# Interface edits in a minibinder against a Roseibium DUF2218 protein

## The starting design

The starting design is a helical minibinder of 93 residues that sits with its first two helices against the target, a DUF2218 domain-containing protein from Roseibium. Every structure and effect described here is computed, not measured.

Target sequence: MRHSIKTVVQTESARKYLQQLCKHFAHKVPANWTEEAGSVTFPYGDCTMQATESELVIQCETGEPGNIALLKDVIESHLQKFAWRETPQLIWQEHQAAAS

Starting binder sequence: GFSRRQAEIMVALFVAFLNIIRNRMGFRYDQAPPELRRRIARFMAGGPEAEGEGMRRELRRILREIRRRLRRRNRREFDRRLRELREEMRRRQ

Folding the sequences together gives this model.
């Protein structure tokens, strides 16, 4: 059973935050990114990011439901650190999918 | 580099350890106090500014706090599993 979460953050700094997040996480885990897209592979879940001029979309998934709170905490604490001036409030949508 | 590889291994082993203590001893990350959750999340995702010894010290601090919150009947098994974790970390250096 795969569990996923998604948040959409309205911001004019989406490309900047994407790069800051991915660059920071790359210190400990595999991460790849461009100006508009990123992926980060944590031992507790996989996250992808997409940035436009006005939106940062972050999606994460895991096979272990106990890791959802950890994924949220990791993303929120780091984005809020980089975005302290605008203090974005993250609203997560959760979804559960059976393996095909 | 090499320092990142060691960090990746340490995080992966700790995640596996958390799954064991959740399943066998009832420690649930989502029910832990906010300060412990914050410390765990920082350990799991923060880039270490210090070398690997700083990460090892932080992991020891986190594990002590988790142990303190377990029911007393679970602490013997926790200590056994912790010894196994430390040995596995040494083997993978």
């Amino acid at each position: 059973m795969r569990h996923s979460i998604k948040t959409v953050v309205q911001t004019e700094s989406a490309r900047k935050y994407l790069q800051q997040l991915c660059k920071h996480f790359a210190h400990k885990v595999p991460a790849n990114w461009t100006e508009e897209a990123g992926s980060v592979t944590f031992p507790y879940g996989d996250c992808t990011m997409q940035a436009t001029e006005s939106e940062l979309v972050i999606q994460c998934e895991t096979g272990e439901p106990g890791n959802i709170a950890l994924l949220k905490d990791v993303i929120e604490s780091h984005l809020q650190k980089f975005a302290w001036r605008e203090t974005p409030q993250l609203i997560w949508q959760e979804h559960q999918a059976a393996a095909s | 580099g090499f320092s990142r590889r060691q960090a990746e291994i340490m995080v992966a082993l700790f995640v596996a350890f958390l799954n064991i203590i959740r399943n066998r001893m009832g420690f649930r990350y989502d029910q832990a106090p906010p300060e412990l959750r914050r410390r765990i999340a920082r350990f799991m995702a923060g880039g270490p500014e210090a070398e690997g010894e700083g990460m090892r010290r932080e992991l020891r601090r986190i594990l002590r706090e988790i142990r303190r919150r377990l029911r007393r009947r679970n602490r013997r098994e926790f200590d056994r599993r912790l010894r196994e974790l430390r040995e596995e970390m040494r083997r993978r250096q």

Along binder helix 1, Arg4, Ala7 and Glu8 gather around target Lys28, Val11 and Ala12 rest on target Pro43, Val15 meets target Tyr44, and Arg22 pairs with target Glu64. Binder Tyr29, in the next loop, joins Arg37, Ala41, Met44 and Ala45 of helix 2 against the target helix bearing Leu70, Asp73 and Val74. Further along, binder Gly47 hydrogen-bonds through its backbone to target His24, and Met55 of binder helix 3 leans on target Lys28.

All edits are in the binder, and each mutant is made from, and compared with, the best design so far.

## Helix 1 and the loop after helix 2

The edit p.Arg22Lys leaves predicted binding essentially unchanged. Arginine at this helix 1 position lies against target Glu64 and forms a salt bridge with it, and lysine keeps the bridge without the packing. A positive charge on a long side chain therefore seems sufficient. The starting design is retained.

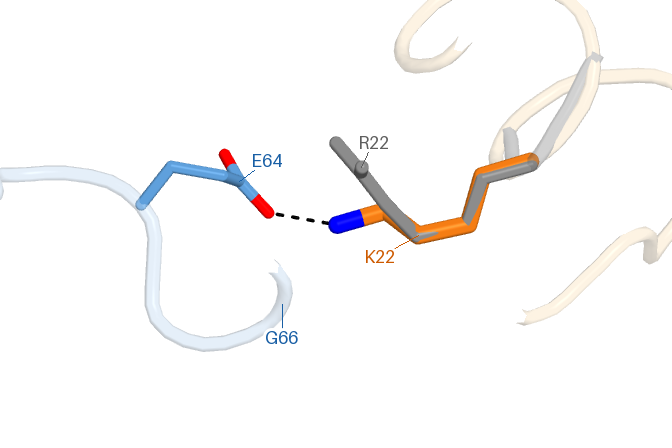
The p.Arg22Lys site with target Glu64 and Gly66, showing the old side chain in gray, the new one in orange and target residues in blue. In every panel, a dashed line is a polar contact in that particular model; the description keeps to bonds found in a majority of the models.

For p.Gly46Lys, the predicted effect is strongly negative. Binder Gly46, in the loop after helix 2, only grazes target His24, Lys28 and His78, and the mutant cannot be placed reliably on the target. A long cationic side chain may be unwelcome beside these residues, or the loop may need glycine's flexibility.

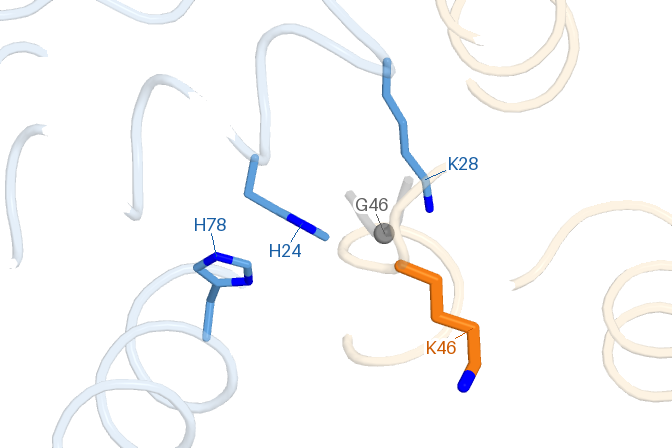
The p.Gly46Lys edit beside target His24, Lys28 and His78.

Shortening an acidic side chain in helix 1, p.Glu8Asp, is expected to reduce affinity sharply. Glutamate rests against target Lys28, whereas aspartate only brushes target Val29 and Pro43. Binder Ala12 also loses contact with target Pro43, and binder Ala45 with target Val74. Because the charge is conserved, the likely causes are shorter reach and aspartate's lower helix propensity.

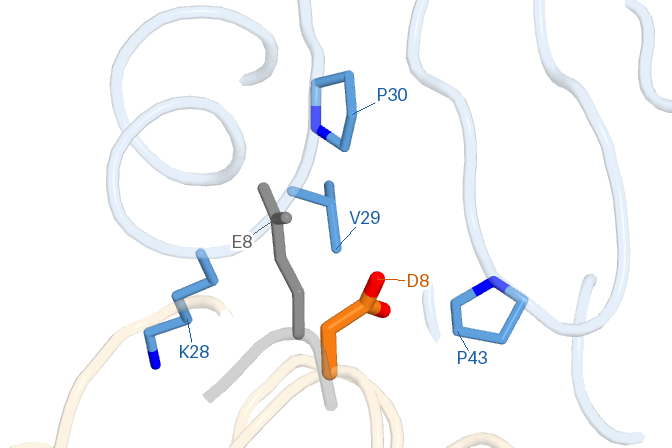
The p.Glu8Asp edit with target Lys28, Val29, Pro30 and Pro43.

## Around target Asp73 and Glu64

The p.Ala41Arg mutant is predicted to bind far worse. Alanine in helix 2 fits against target Asp73 and Val74, and with arginine no dependable binding arrangement emerges. Although an acidic partner is nearby, the helices probably approach too closely here to admit so large a residue.

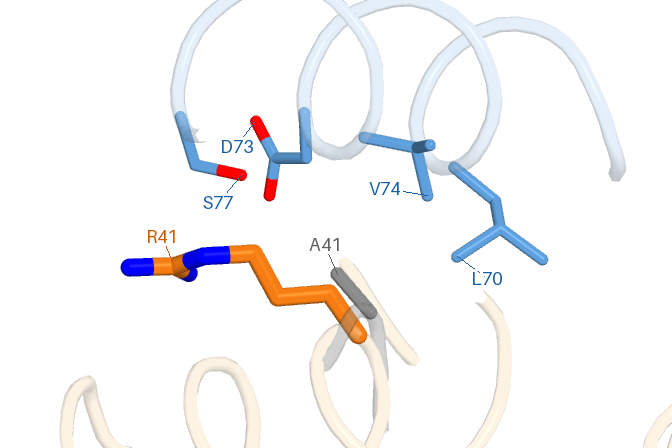
Close-up of p.Ala41Arg with target Leu70, Asp73, Val74 and Ser77.

A large predicted loss follows p.Arg37Tyr, one turn earlier in helix 2. The arginine forms a salt bridge with target Asp73, which a neutral aromatic ring cannot reproduce. Loss of that pairing is a plausible cause, although the mutant's placement is too uncertain to assign new contacts.

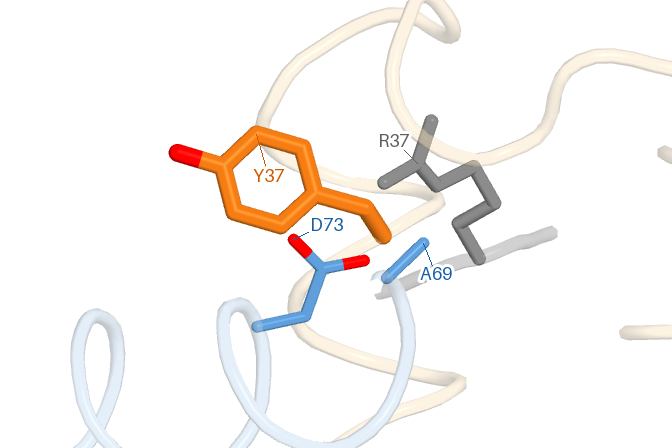
The p.Arg37Tyr edit beside target Ala69 and Asp73.

The edit p.Arg22Val is predicted to impair binding. The salt bridge to target Glu64 gives way to a glancing contact with target Asn67, and binder Ala45 comes away from target Val74. Set beside the tolerated lysine, this suggests that valine lacks the charge and length the position calls for.

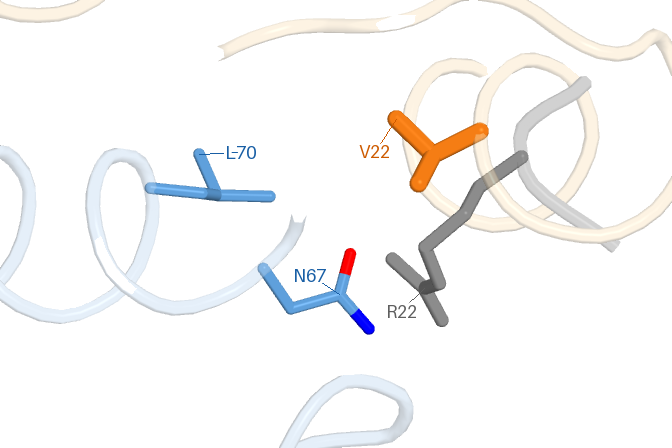
The p.Arg22Val edit with target Asn67 and Leu70, with the old binder superimposed on the new pose.

With p.Arg37Asn, the binder is expected to lose much of its affinity. The ion pair with target Asp73 is removed, and the complex has no well-defined predicted geometry. Asparagine can donate hydrogen bonds, but it is short and uncharged, so polarity alone appears inadequate.

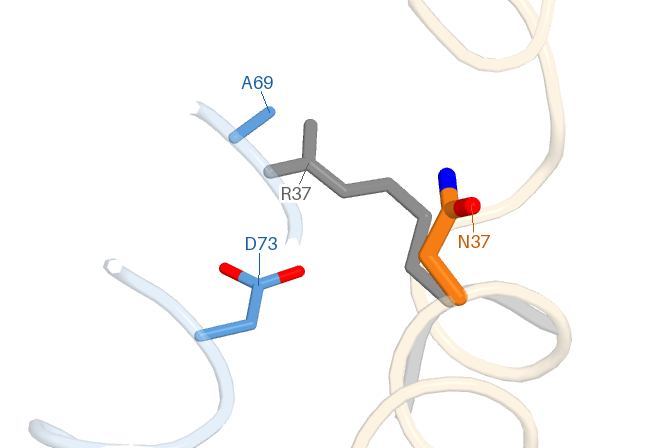
The p.Arg37Asn edit with target Ala69 and Asp73, with the mutant superimposed on the earlier design's pose.

## The end of helix 2 and the adjoining loop

Removing a methyl group, p.Ala45Gly, is expected to enhance affinity. Alanine presses on target Phe25 and Val74, while glycine makes only light contact with these and with target His24, Tyr44 and His78. The thinner packing does not itself explain the gain. One possibility is that glycine lets the end of helix 2 and the following loop settle more comfortably against the target. This mutant becomes the best design so far.

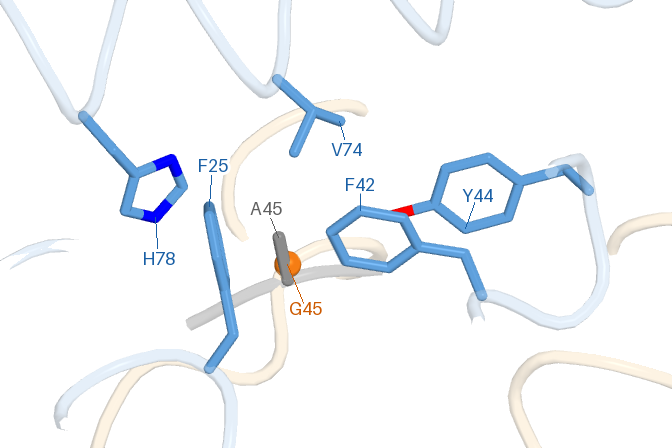
Close-up of p.Ala45Gly with target Phe25, Phe42, Tyr44, Val74 and His78.

On the Gly45 background, the predicted effect of p.Ala41Pro is negative. Proline keeps alanine's contacts with target Asp73 and Val74. Binder Gly47 also gains a backbone hydrogen bond to target His24, and binder Pro48 meets target His27, so the contacts do not account for the loss. Proline lacks a backbone amide hydrogen and may strain helix 2.

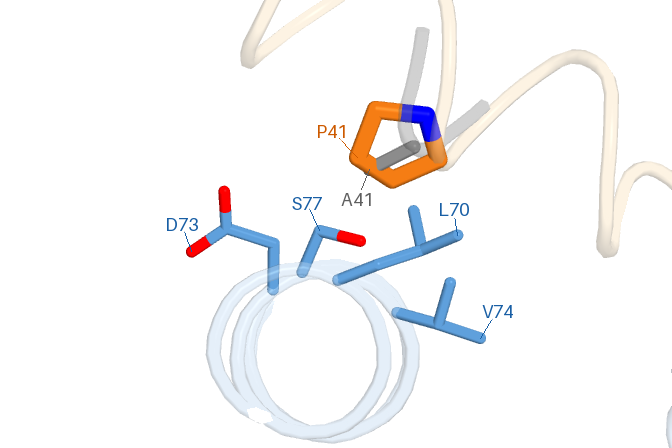
The p.Ala41Pro edit with target Leu70, Asp73, Val74 and Ser77.

The loop edit p.Glu51Asp is predicted to be about neutral. Neither residue holds a persistent contact with the target, and the negative charge is preserved, which probably explains the indifference. The edit is not carried forward.

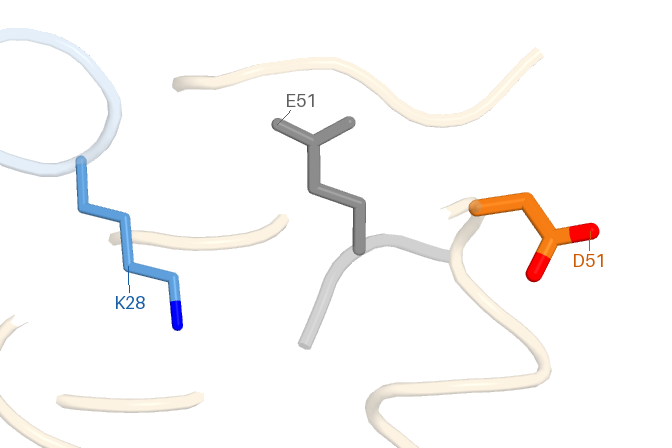
The p.Glu51Asp edit shown with target Lys28.

## Contacts with the target's loops and the Asp73 helix

Reversing a charge in helix 1, p.Glu8Arg, gives a predicted loss. In the best design so far, binder Glu8 lies against target Pro30. Arginine instead runs along target Lys28 and Val29 and hydrogen-bonds to the backbone of the latter. Meanwhile binder Arg4 loses its packing with target Lys28, and binder Met44 its backbone hydrogen bond to target Tyr44. The new contacts apparently fail to repay those displaced.

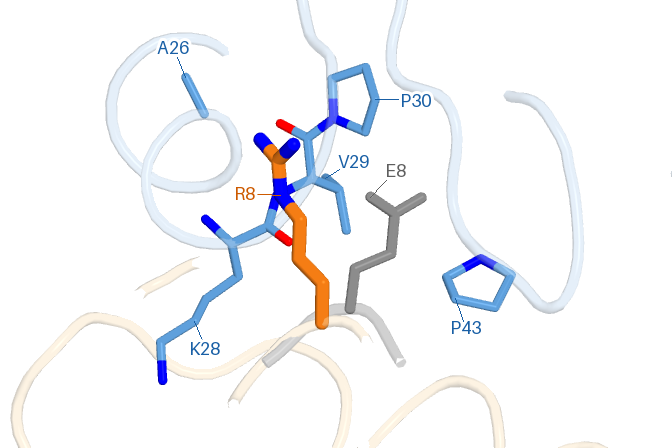
Close-up of p.Glu8Arg with target Ala26, Lys28, Val29, Pro30 and Pro43.

The edit p.Tyr29Phe is predicted to impair binding severely. From the loop between helices 1 and 2, either ring covers target Ala69, Leu70 and Asp73, but only tyrosine hydrogen-bonds to that aspartate. Since the two residues differ by just a hydroxyl group, the comparison points to this bond as an important part of the interface.

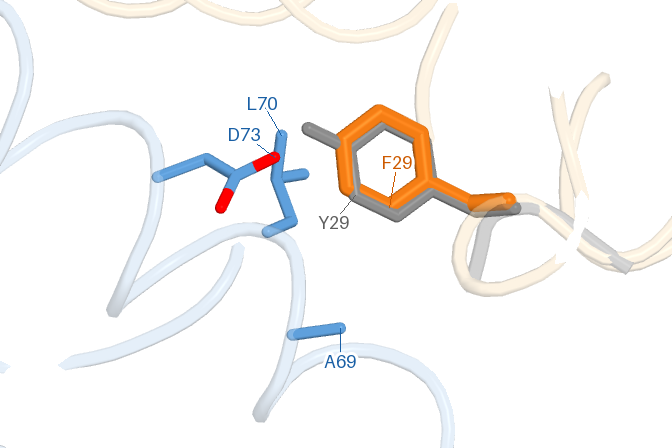
The p.Tyr29Phe edit beside target Ala69, Leu70 and Asp73.

The p.Arg22Tyr mutant is predicted to bind worse. Tyrosine gives up the salt bridge and packing with target Glu64 and finds no lasting partner of its own. Binder Glu8 picks up a contact with target Val29, but this seems not to offset the missing charge pair.

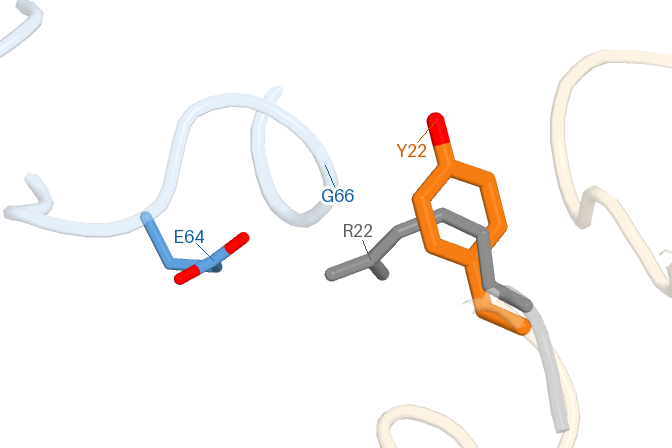
The p.Arg22Tyr edit with target Glu64 and Gly66.

Introducing an acid into helix 2, p.Met44Glu, is expected to reduce affinity greatly. Methionine nestles against target Tyr44 and Leu70, with its backbone hydrogen-bonded to that tyrosine. Glutamate hydrogen-bonds to target Tyr44 and, through its backbone, to target His24, Lys28 and His78, but the hydrophobic packing disappears and the binder moves. Helix 1 picks up contacts with target His27, Lys28 and Asn67, while binder Val11 and Ala12 leave target Pro43 and binder Arg4 leaves target Lys28. A carboxylate is probably too costly to bury on this nonpolar patch, despite the added hydrogen bonds.

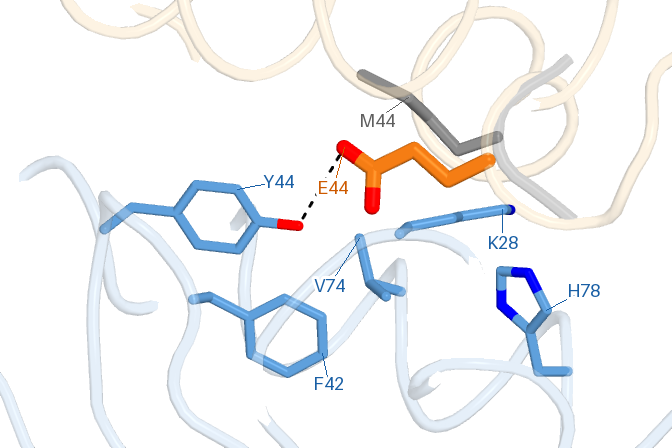
The p.Met44Glu edit with target Lys28, Phe42, Tyr44, Val74 and His78, with the old binder superimposed on the new pose.

For p.Arg22Leu, the predicted loss is large. Leucine cannot pair with target Glu64 and merely skims target Asn67. The binder also changes position, separating its Arg4 from target Lys28 and its Val11 and Ala12 from target Pro43. This wider disturbance of helix 1 may be why leucine costs more than the other uncharged replacements.

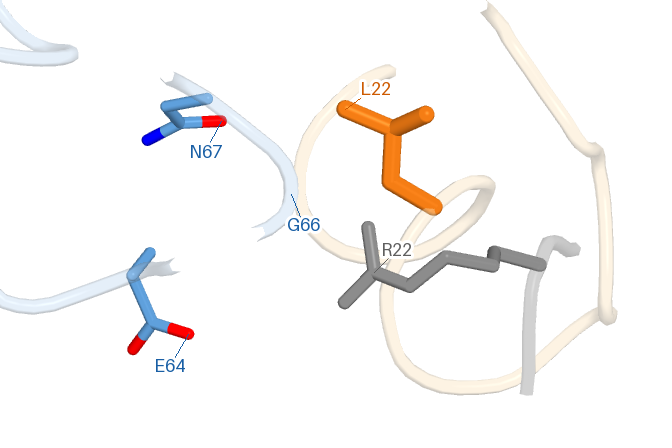
Close-up of p.Arg22Leu with target Glu64, Gly66 and Asn67.

The predicted effect of p.Arg37Gln is strongly negative. The salt bridge to target Asp73 dwindles to a marginal contact. Glutamine is longer than asparagine but equally neutral, and together with the tyrosine mutant these results suggest that the position needs a positive charge able to reach the aspartate.

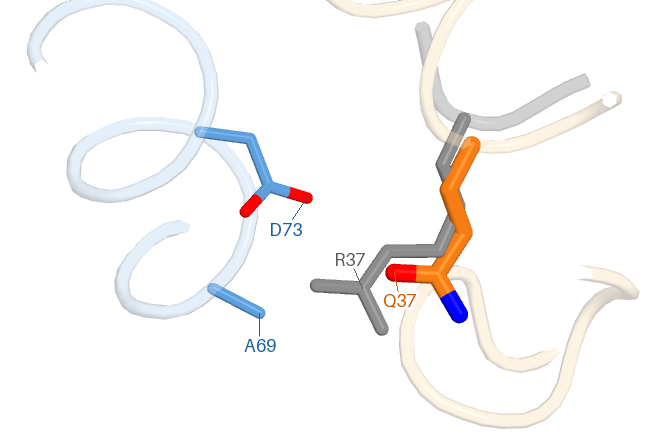
The p.Arg37Gln edit beside target Ala69 and Asp73.

With p.Tyr29Arg, the design is predicted to bind much worse. Arginine forms a salt bridge with target Asp73, hydrogen-bonds to the backbone of target Ala69 and stays against target Leu70. However, the ring's packing over target Ala69 and Asp73 is gone, as is the bridge between binder Arg22 and target Glu64. Read alongside the phenylalanine mutant, this implies that the site needs ring and hydroxyl together.

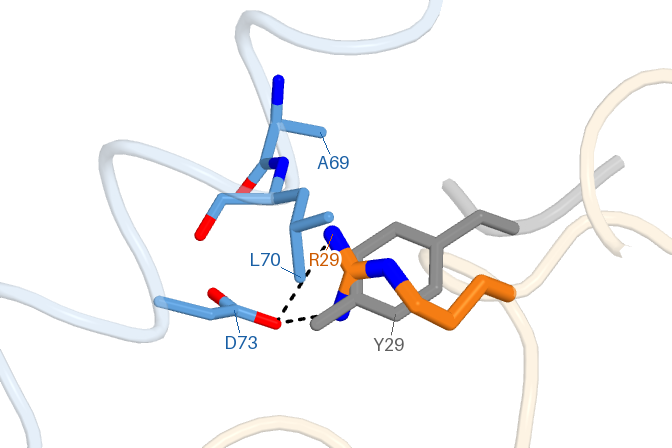
The p.Tyr29Arg edit with target Ala69, Leu70 and Asp73.

Lengthening a branched side chain in helix 1, p.Val11Ile, is predicted to improve binding. Isoleucine sits on target Pro43 and Tyr44, as valine does in the best design so far. Elsewhere, the backbones of binder Gly47 and Ala50 gain hydrogen bonds to target Lys28, and binder Pro48 settles against target His27. The extra carbon may fill the nonpolar surface more fully and favor a closer seating of the loop. The edit is kept.

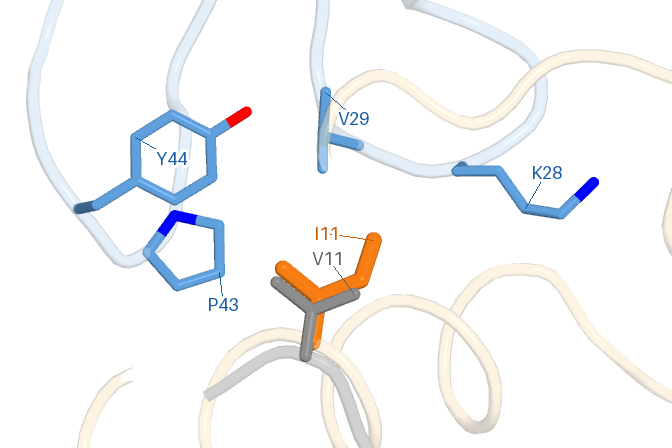
Close-up of p.Val11Ile with target Lys28, Val29, Pro43 and Tyr44.

## The complete interface

The best design overall combines p.Val11Ile and p.Ala45Gly. It is predicted to bind far better than the starting design, and its interface is modelled with confidence.

Final binder sequence: GFSRRQAEIMIALFVAFLNIIRNRMGFRYDQAPPELRRRIARFMGGGPEAEGEGMRRELRRILREIRRRLRRRNRREFDRRLRELREEMRRRQ

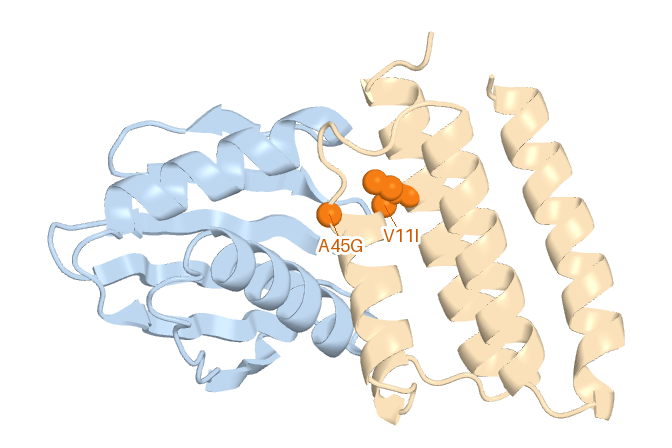
The whole final complex, with the target in pale blue, the binder in pale orange and the side chains that differ from the start as orange spheres.

The predictions favor a binder that supplies well-matched partners for target Asp73 and Glu64. The aspartate is best served by a salt bridge from binder Arg37 together with the ring and hydroxyl of binder Tyr29. The glutamate calls for a long cationic residue at binder position 22, either arginine or lysine.

On the nonpolar surface formed by target Pro43, Tyr44, Leu70 and Val74, the favored binder residues are isoleucine at 11, methionine at 44 and a small, helix-compatible alanine at 41. Glycine is preferred at binder positions 45 and 46, leading into a loop whose backbone engages target His24 and Lys28. At binder position 8, glutamate fares better than aspartate or arginine, while position 51 accepts either acid.

The binder changes to avoid, according to the predictions, are neutral residues at 22 or 37, loss of the ring or hydroxyl at 29, arginine or proline at 41, an acid at 44 and lysine at 46. Added polar contacts are not expected to help when they displace existing packing.